# Shaping a nanobody against a Lactococcus FtsK/SpoIIIE protein

The target was a putative cell division FtsK/SpoIIIE protein from Lactococcus, possibly a single domain of it.

Target sequence: MKKYNYTPIPLYHNVQWNLTSESCHILLLSPTGGGKSYLTAYLLAMAVKRGHTVYFVDAKNSDFGAIVKKAGIKVASTPEEIIDLLKFMVNKMESTYSEHYENRTIDFGANFSSLNLPAHILIFDEVLAGLHAGDKKQKQEMENLLKQIALKGRMAGFIICLTSQYLLSTDLPQSINSQCQTRIVLGSEVSEELFHIATRHYKKDLGTAYKGGVGRGYAVNPQTGLTYFESPKMVLKGYDYTGLLKKLKGDKHD

The binder was a nanobody of 115 residues, numbered sequentially along the chain rather than by an antibody scheme.

Starting sequence: EVQLVESGGGLVQTGDSLRLSCAASGSVSSLAQVAWFRQAPGKQRELVARVITAYVTGYADFAKVRFTISRDTAKQTVYLQMSSLRPEDTAVYYCAVNQNDVNYWGQGTQVTVSS

Predicted complex (target, then binder):
């Protein structure tokens, strides 16, 4: 009986989201109008379809966040709620290590998949908005909690997906940034600077003209290197996304 | 490709301390899981201590107080500091690394604790 599906989530051609790999954490950069919301919705839906637990941060109180919340997914918006959610995730991660990894059999190398445990996936939409939503102490606490998930989470299945419209090299602690090995940039209006921050490459490294656009851009992970990328098609316009998520969870309400 | 070589084993007396070393001859990621196991004659191999990520360690109950696992990533070396050794700690001690879902094992080093 497969309660959870651990096979890689397809994104585009040979670009995959492999939840058990070192490249499980995602950084998604996309200027306004670049299609970030459609890819975010795809990632969330596919994680739910695979039986995993998703947590959503919606610092801007978006319509999408409200739709996700109605589906029964834990959503945090205020600085206090974000910190509480991150603390909850860190505590659950630490309990997983204590319960399962201190009392394991001789099977060395087991991870959350081999233990038949769900992934716990944080989708932190507009990560800079969230980090700056509160005061300096709250920002530091969020960064510390995110660092713990980024640095400790892989074997226990605790995964972060961070999205932003823009990012400077100093905006995100290096310890978090370096752990996001799946890196995606979307949009037509991506500066050389943003492209480099996202991909760790320059546009000249493409060998062709820049091809980014709405829902289109480039991806990097250890397995594919720098490659052209198109966001999977996601049916959202005029669609009952809340209803979709409820069906994917197996959560049917009359 | 990773190869592991343990050293530091030997014959010691009850109450002594001993430090085991494990040198890796390939590239070992700082995110790789590293561990020490032991196997006494006629018994199954058992976990002694592990480092699951750079920041998470775990110990078997018998090791929690007396043994410390540590790691020097610059030297690609894993250590097991053992103190207050007892005759029941007599075993072959194995270094292990899990990286990219592949397990690597050393050949083992013998620790013998006399009364």
């Amino acid at each position: 009986m497969k309660k959870y599906n651990y096979t890689p989530i397809p994104l585009y051609h040979n670009v995959q989201w492999n939840l058990t790999s070192e490249s499980c954490h995602i950084l998604l950069l996309s200027p306004t109008g670049g299609g970030k919301s459609y890819l975010t919705a795809y990632l969330l839906a596919m994680a739910v379809k695979r039986g995993h637990t998703v947590y959503f941060v919606d610092a801007k109180n978006s319509d999408f966040g409200a739709i996700v919340k109605k589906a029964g997914i834990k959503v945090a918006s205020t600085p206090e709620e974000i910190i509480d959610l991150l603390k909850f995730m860190v505590n659950k991660m630490e309990s997983t290590y204590s319960e399962h990894y201190e009392n394991r059999t001789i099977d060395f190398g087991a991870n959350f998949s081999s233990l038949n445990l769900p992934a716990h996936i944080l989708i932190f939409d507009e990560v800079l908005a969230g980090l700056h939503a509160g005061d300096k102490k709250q920002k530091q606490e969020m960064e510390n909690l995110l660092k713990q998930i980024a640095l400790k989470g892989r074997m226990a299945g605790f995964i972060i997906c961070l999205t932003s419209q823009y990012l400077l090299s100093t905006d995100l602690p290096q310890s978090i940034n370096s752990q996001c090995q799946t890196r995606i940039v979307l949009g037509s209006e991506v500066s050389e600077e943003l492209f480099h921050i996202a991909t760790r490459h320059y546009k000249k490294d493409l060998g062709t003209a820049y091809k980014g656009g709405v829902g289109r851009g480039y991806a990097v992970n250890p397995q594919t290197g720098l490659t052209y990328f198109e966001s999977p098609k996601m049916v959202l316009k005029g669609y009952d996304y809340t209803g979709l998520l409820k069906k994917l969870k197996g959560d049917k309400h009359d | 490709e990773v190869q592991l070589v343990e050293s530091g084993g030997g014959l010691v007396q009850t109450g002594d301390s001993l430090r085991l070393s494990c040198a890796a001859s390939g590239s070992v990621s700082s995110l790789a899981q590293v561990a020490w196991f032991r196997q006494a004659p006629g018994k199954q191999r058992e976990l002694v201590a592990r480092v699951i990520t750079a920041y998470v360690t775990g110990y078997a109950d018998f090791a929690k107080v007396r043994f410390t696992i540590s790691r020097d990533t610059a030297k690609q070396t894993v250590y097991l500091q053992m103190s207050s050794l007892r005759p029941e700690d007599t075993a072959v001690y194995y270094c292990a690394v899990n990286q990219n879902d592949v397990n690597y094992w050393g050949q083992g080093t013998q620790v013998t604790v006399s009364s």

The site on the target combined helical residues (E94, Y97, Y101 and L151 through M155) with loop residues (E22, E102 through R104 and I106 through A110). Every structure and binding effect described here was computed, not measured.

Each design was made from the best one so far, called the parent, and compared with it. Changes always refer to binder residues. The first parent was the starting nanobody, which had no reliable placement on the target.

## 1. V97->K

The predicted verdict on V97->K was reduced binding. The change put a long, positively charged side chain in place of a small hydrophobic one in CDR3. Neither version could be placed with confidence, so no contacts explained the decline. The starting nanobody remained the parent.

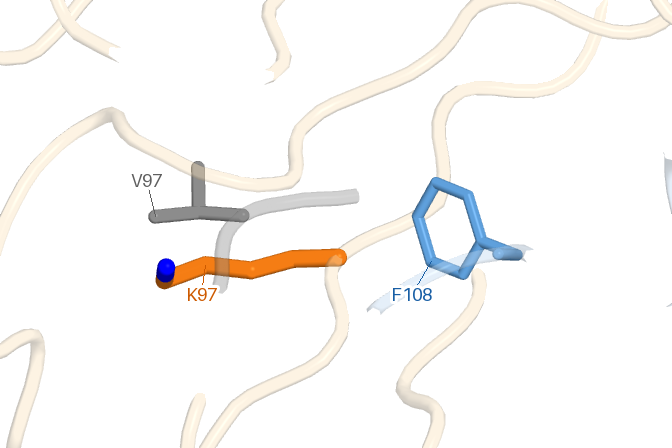
V97->K is shown with target F108, with the old side chain in gray, the new one in orange and target residues in blue. Only one of the repeated predictions is pictured each time, with dashes for its possible hydrogen bonds; the text goes by what most predictions agree on, which may be fewer bonds.

## 2. Q33->W

The model indicated that Q33->W weakened the interface. A flexible amide in CDR1 became a large, rigid aromatic ring. The binder's position was again uncertain before and after, leaving no structural explanation, and the change was dropped.

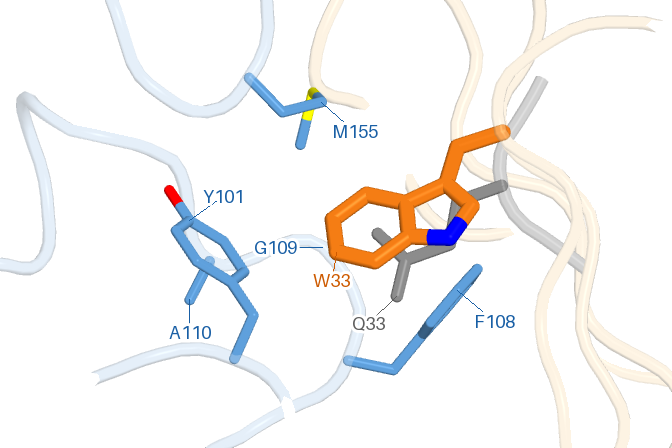
Q33->W is shown with target Y101, F108, G109, A110 and M155.

## 3. A35->G + N98->H

With A35->G + N98->H, the binder was expected to hold the target more tightly. A credible pose now appeared, in which H98 of CDR3 packed against target F108 and G109, while G35 of CDR1 just grazed F108.

A histidine ring offers a flat surface suited to an aromatic neighbor and to the exposed backbone of a glycine. Removing the methyl group at position 35 may also have made room. Neither change was tested alone, so the credit belonged to the pair, and both entered the new parent.

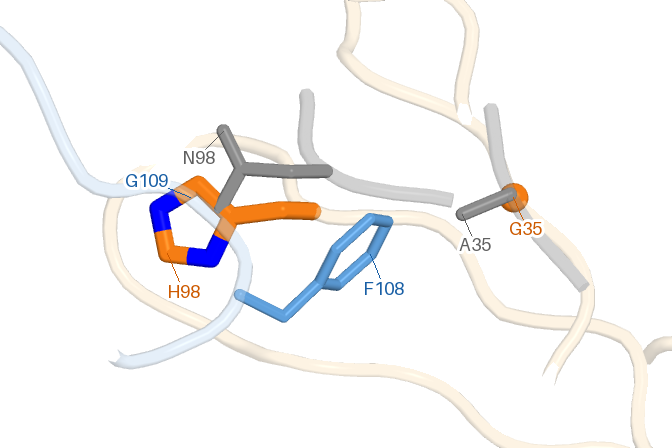
A35->G + N98->H is shown with target F108 and G109.

## 4. T53->L

For T53->L, the computed change in binding was an increase. In CDR2, threonine had packed against target K152 and M155. Leucine kept K152 and reached target Y97 in place of M155. Its hydrophobic branch plausibly suited a surface formed by a tyrosine ring and the hydrocarbon stem of a lysine.

The whole pose also shifted. Binder L31 gained packing on target K152, binder Y55 formed a hydrogen bond to target E94, and binder V56 settled against target Y101. In exchange, binder S29 and L31 lost their contacts with target E22, and the L31 backbone lost its hydrogen bond to target R154. The benefit may therefore have come from reseating the binder as much as from local packing. This design became the parent.

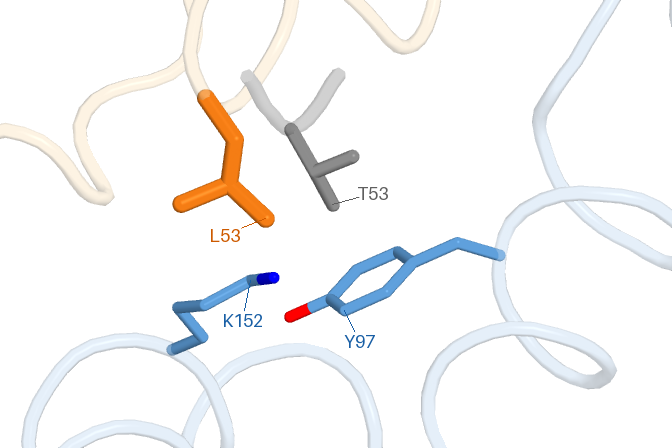
T53->L is shown with target Y97 and K152, with the old binder laid onto the new pose.

## 5. V34->K + I52->P

Once V34->K + I52->P was made, the predicted interaction was severely undermined. In the parent, V34 of CDR1 had only brushed target F108, while I52 of CDR2 had packed on target Y101. The variant had no dependable pose.

Proline could have removed that packing and distorted the loop, while lysine could have placed a charge in hydrophobic surroundings. Their effects could not be separated, and both were discarded.

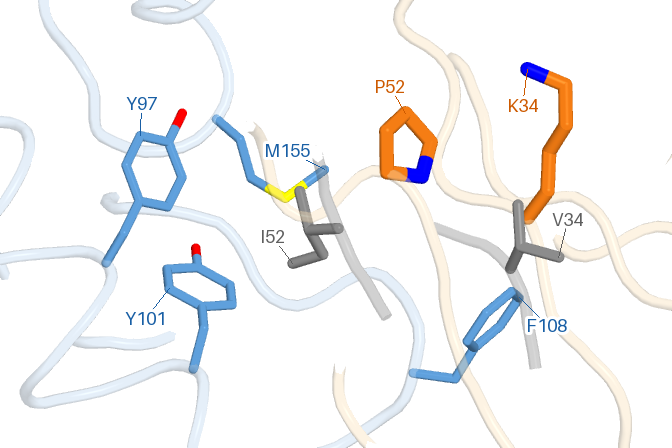
V34->K + I52->P is shown with target Y97, Y101, F108 and M155.

## 6. Y59->V

The verdict on Y59->V was weaker predicted binding. Y59 of CDR2 had made only glancing contact with target R104 and I106, yet with valine the binder could no longer be placed reliably. Such light contacts did not readily explain the loss, though the tyrosine may have supported the binder's own loop. The parent kept Y59.

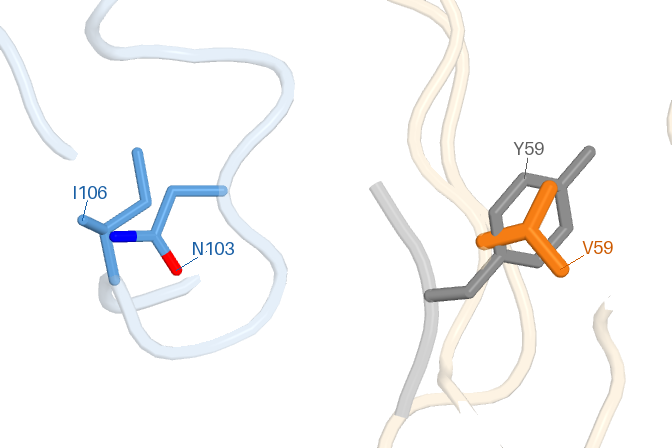
Y59->V is shown with target N103 and I106.

## 7. V56->L + T57->Q

According to the model, V56->L + T57->Q weakened the interface. In CDR2, V56 had packed on target Y97, Y101 and E102, and leucine lost the contact with Y101. T57 had made a backbone-to-backbone hydrogen bond with target N103, whereas glutamine merely skimmed target E102 and N103.

Elsewhere, binder I52 gained packing on target Y97, and binder D101 formed a salt bridge with target R154. However, binder L31 lost target K152, binder R50 lost target F108, and binder Q33 lost its hydrogen bond to the backbone of target G109. Valine and threonine both branch close to the backbone and favor extended conformations, so replacing them may have disturbed a close fit. Neither change was kept.

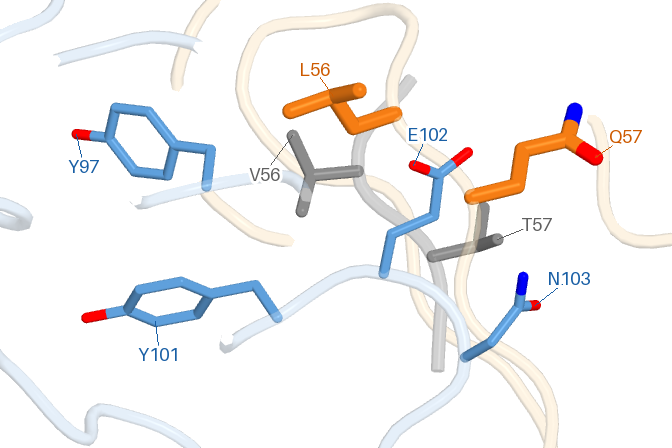
V56->L + T57->Q is shown with target Y97, Y101, E102 and N103.

## 8. G35->M + L53->M

With G35->M + L53->M, the binder was predicted to bind far less avidly. G35 had lain at the edge of target F108, and L53 had packed on target Y97 and K152. With the methionines, no convincing pose remained.

A long side chain at position 35 might have crowded F108, and a flexible one at position 53 might have fitted less snugly than leucine. Either could have been responsible, and the parent stayed unchanged.

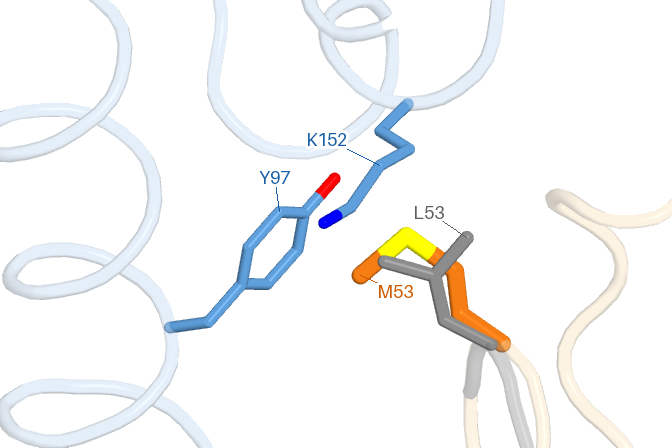
L53->M is shown with target Y97 and K152, with the variant laid onto the earlier design's pose.

## 9. L53->M + H98->T

For L53->M + H98->T, computed binding fell sharply. The changes replaced both the leucine against target Y97 and K152 and the histidine against target F108 and G109, and the pose became unreliable.

Threonine could hardly have reproduced the flat face of histidine. Methionine at position 53 had now appeared in two much poorer designs, which cast suspicion on it, but each time another change had accompanied it. This pair was also dropped.

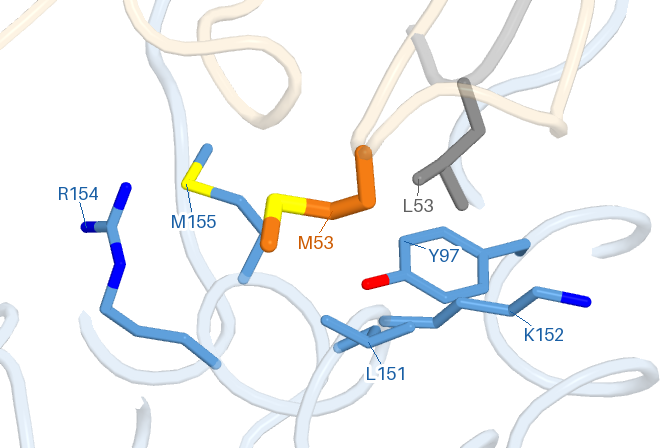
L53->M is shown with target Y97, L151, K152, R154 and M155.

## 10. Q33->M

Once Q33->M was made, the predicted interaction stayed about as strong as in the parent. Glutamine had packed on target F108 and hydrogen-bonded to the backbone of target G109. Methionine gave up that bond but packed on both residues, and binder R50 gained a hydrogen bond to the backbone of target R104.

The gains and the loss apparently balanced, suggesting that a flexible side chain of this size could be polar or nonpolar here. Without a clear advantage, the variant did not replace the parent.

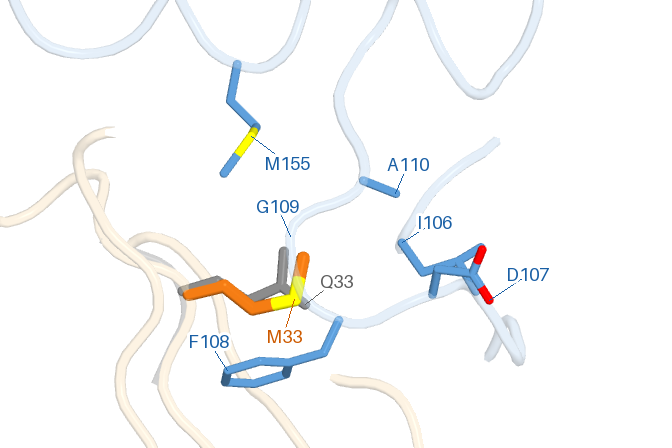
Q33->M is shown with target I106, D107, F108, G109, A110 and M155.

## 11. G35->A + R50->I

The computed verdict on G35->A + R50->I was reduced binding. Alanine packed more fully on target F108 than glycine had. In CDR2, R50 had packed on target I106 and F108 and hydrogen-bonded to the backbone of target Y101, but isoleucine retained only F108. Binder N103 also gained packing on F108, while binder L31 lost target K152.

Extra contact with F108 was thus not enough. Arginine combines a long packing surface with a hydrogen-bonding tip, and losing it was a plausible cause, though alanine could have contributed. Neither change was carried forward.

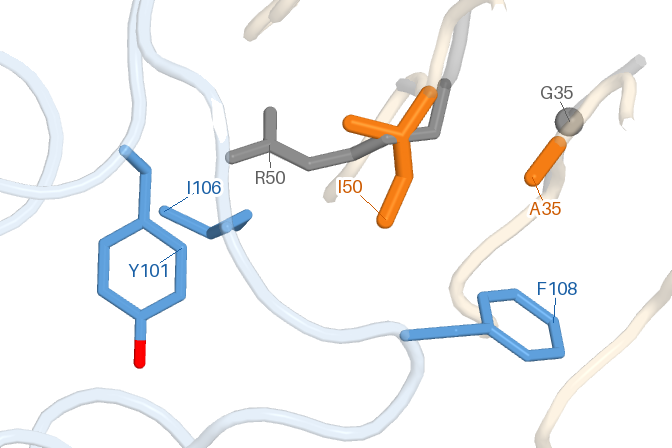
G35->A + R50->I is shown with target Y101, I106 and F108.

## 12. S30->Y + T57->E

The model indicated that S30->Y + T57->E greatly weakened the interface. S30 of CDR1 had lightly touched target L151, and the backbone of T57 had paired with that of target N103. The variant could not be positioned with confidence.

Tyrosine may have been too bulky beside L151, and glutamate may have been repelled by target E102. Both explanations remained conjectures, and the parent was retained.

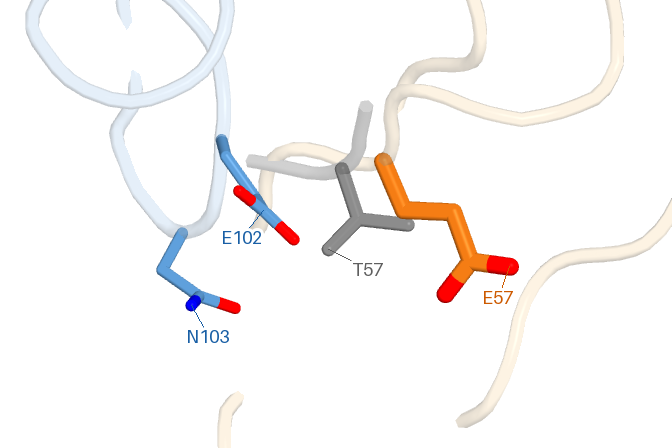
T57->E is shown with target E102 and N103.

## 13. L53->Y + Y59->S

With L53->Y + Y59->S, the binder was expected to bind much more weakly. L53 had rested against target Y97 and K152, with Y59 near target R104 and I106, but the variant had no trustworthy pose.

A tyrosine ring may have been too large for the leucine's place. However, replacing Y59 had already been unfavorable in design 6, so position 53 could not take the blame alone. Both changes were discarded.

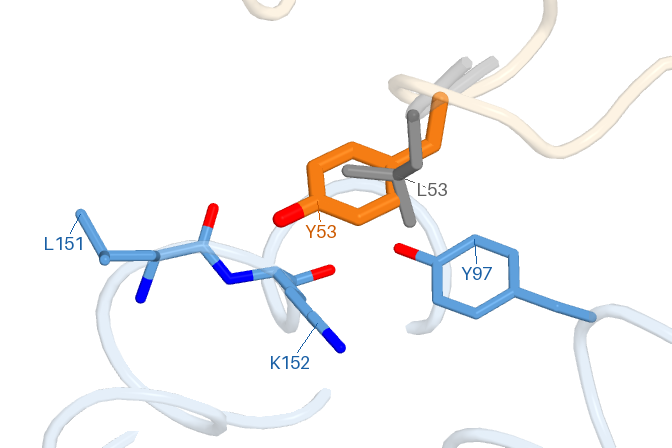
L53->Y is shown with target Y97, L151 and K152.

## 14. L31->S + Q33->M

For L31->S + Q33->M, predicted binding rose substantially. In CDR1, L31 had packed on target L151, K152 and R154. Serine traded that packing for hydrogen bonds to R154 from both its backbone and its side chain. M33 again lacked glutamine's bond to the target G109 backbone, but packed on target F108, G109 and now M155. Binder S30 and R50 gained hydrogen bonds to the backbones of target L151 and R104, respectively.

Because Q33->M alone had been roughly neutral, the gain pointed to L31->S, at least in the presence of M33. A small hydroxyl-bearing residue probably let the loop approach the helix closely enough to hydrogen-bond. Both changes entered the new parent.

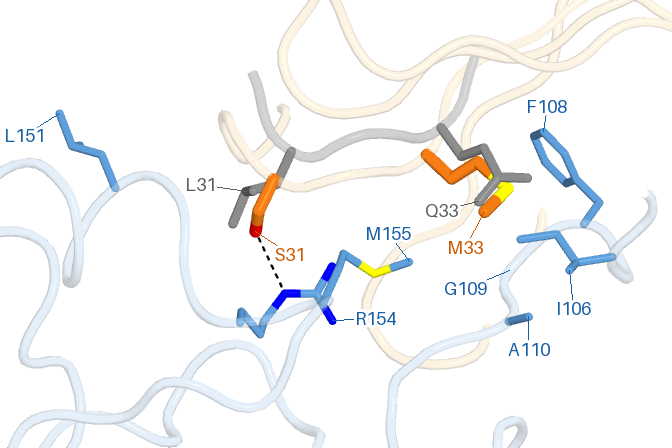
L31->S + Q33->M is shown with target I106, F108, G109, A110, L151, R154 and M155.

## 15. S31->T + V34->M

Once S31->T + V34->M was made, the modelled interaction was strengthened. Threonine preserved serine's hydrogen bonds to target R154 and added packing on target K152 and R154. M34, like the valine before it, made only marginal contact with target F108.

Threonine's extra methyl group plausibly recovered some of leucine's packing while the hydroxyl kept its role. An effect of M34 within the binder could not be excluded, since the changes came together. Both were kept.

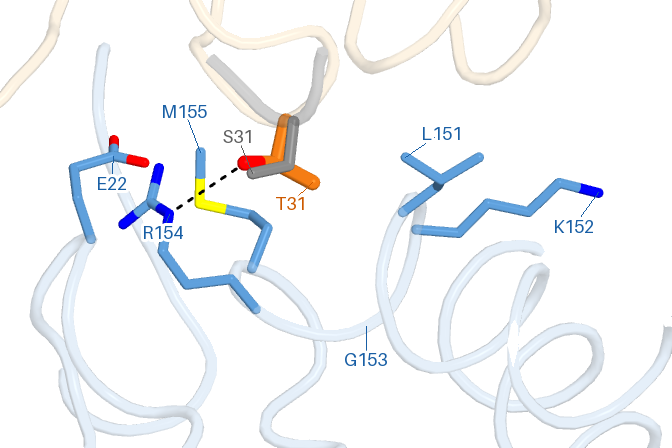
S31->T is shown with target E22, L151, K152, G153, R154 and M155.

## What the target wanted from a binder

Design 15 was the best overall, with a confidently modelled interface and far better predicted binding than the start. It carried L31->T + Q33->M + V34->M + A35->G + T53->L + N98->H.

Final sequence: EVQLVESGGGLVQTGDSLRLSCAASGSVSSTAMMGWFRQAPGKQRELVARVILAYVTGYADFAKVRFTISRDTAKQTVYLQMSSLRPEDTAVYYCAVHQNDVNYWGQGTQVTVSS

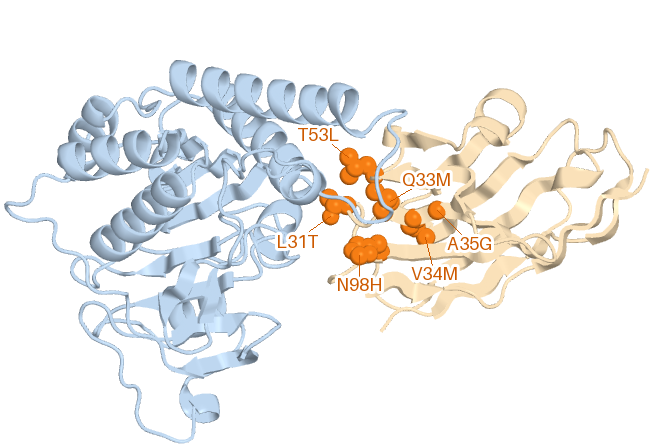
The whole final complex is shown with the target in pale blue, the binder in pale orange and side chains that differ from the start as orange spheres.

The predictions favored enclosing target F108 with binder M33, R50, A96, H98 and the framework residue F37. A flexible side chain suited position 33, and the better designs paired a ring at 98 with glycine at 35. Arginine at 50 also reached the backbones of target Y101 and R104.

Along the target's helices, they favored compact, branched hydrophobic residues: binder I52 on Y101 and M155, L53 on Y97 and K152, and V56 on Y97 and Y101. Hydroxyl-bearing residues supplied polar anchors, with binder S30 bonding to the target L151 backbone, T31 to R154, Y55 to E94, and T57 to E102 and the N103 backbone.

The predictions argued against replacing binder Y59 with a small residue and, in the starting design, against tryptophan at 33 or lysine at 97. More tentatively, since these changes came in pairs, they disfavored bulk at 30 or 35, lysine at 34, isoleucine at 50, proline at 52, methionine or tyrosine at 53, longer side chains at 56 or 57, and threonine at 98.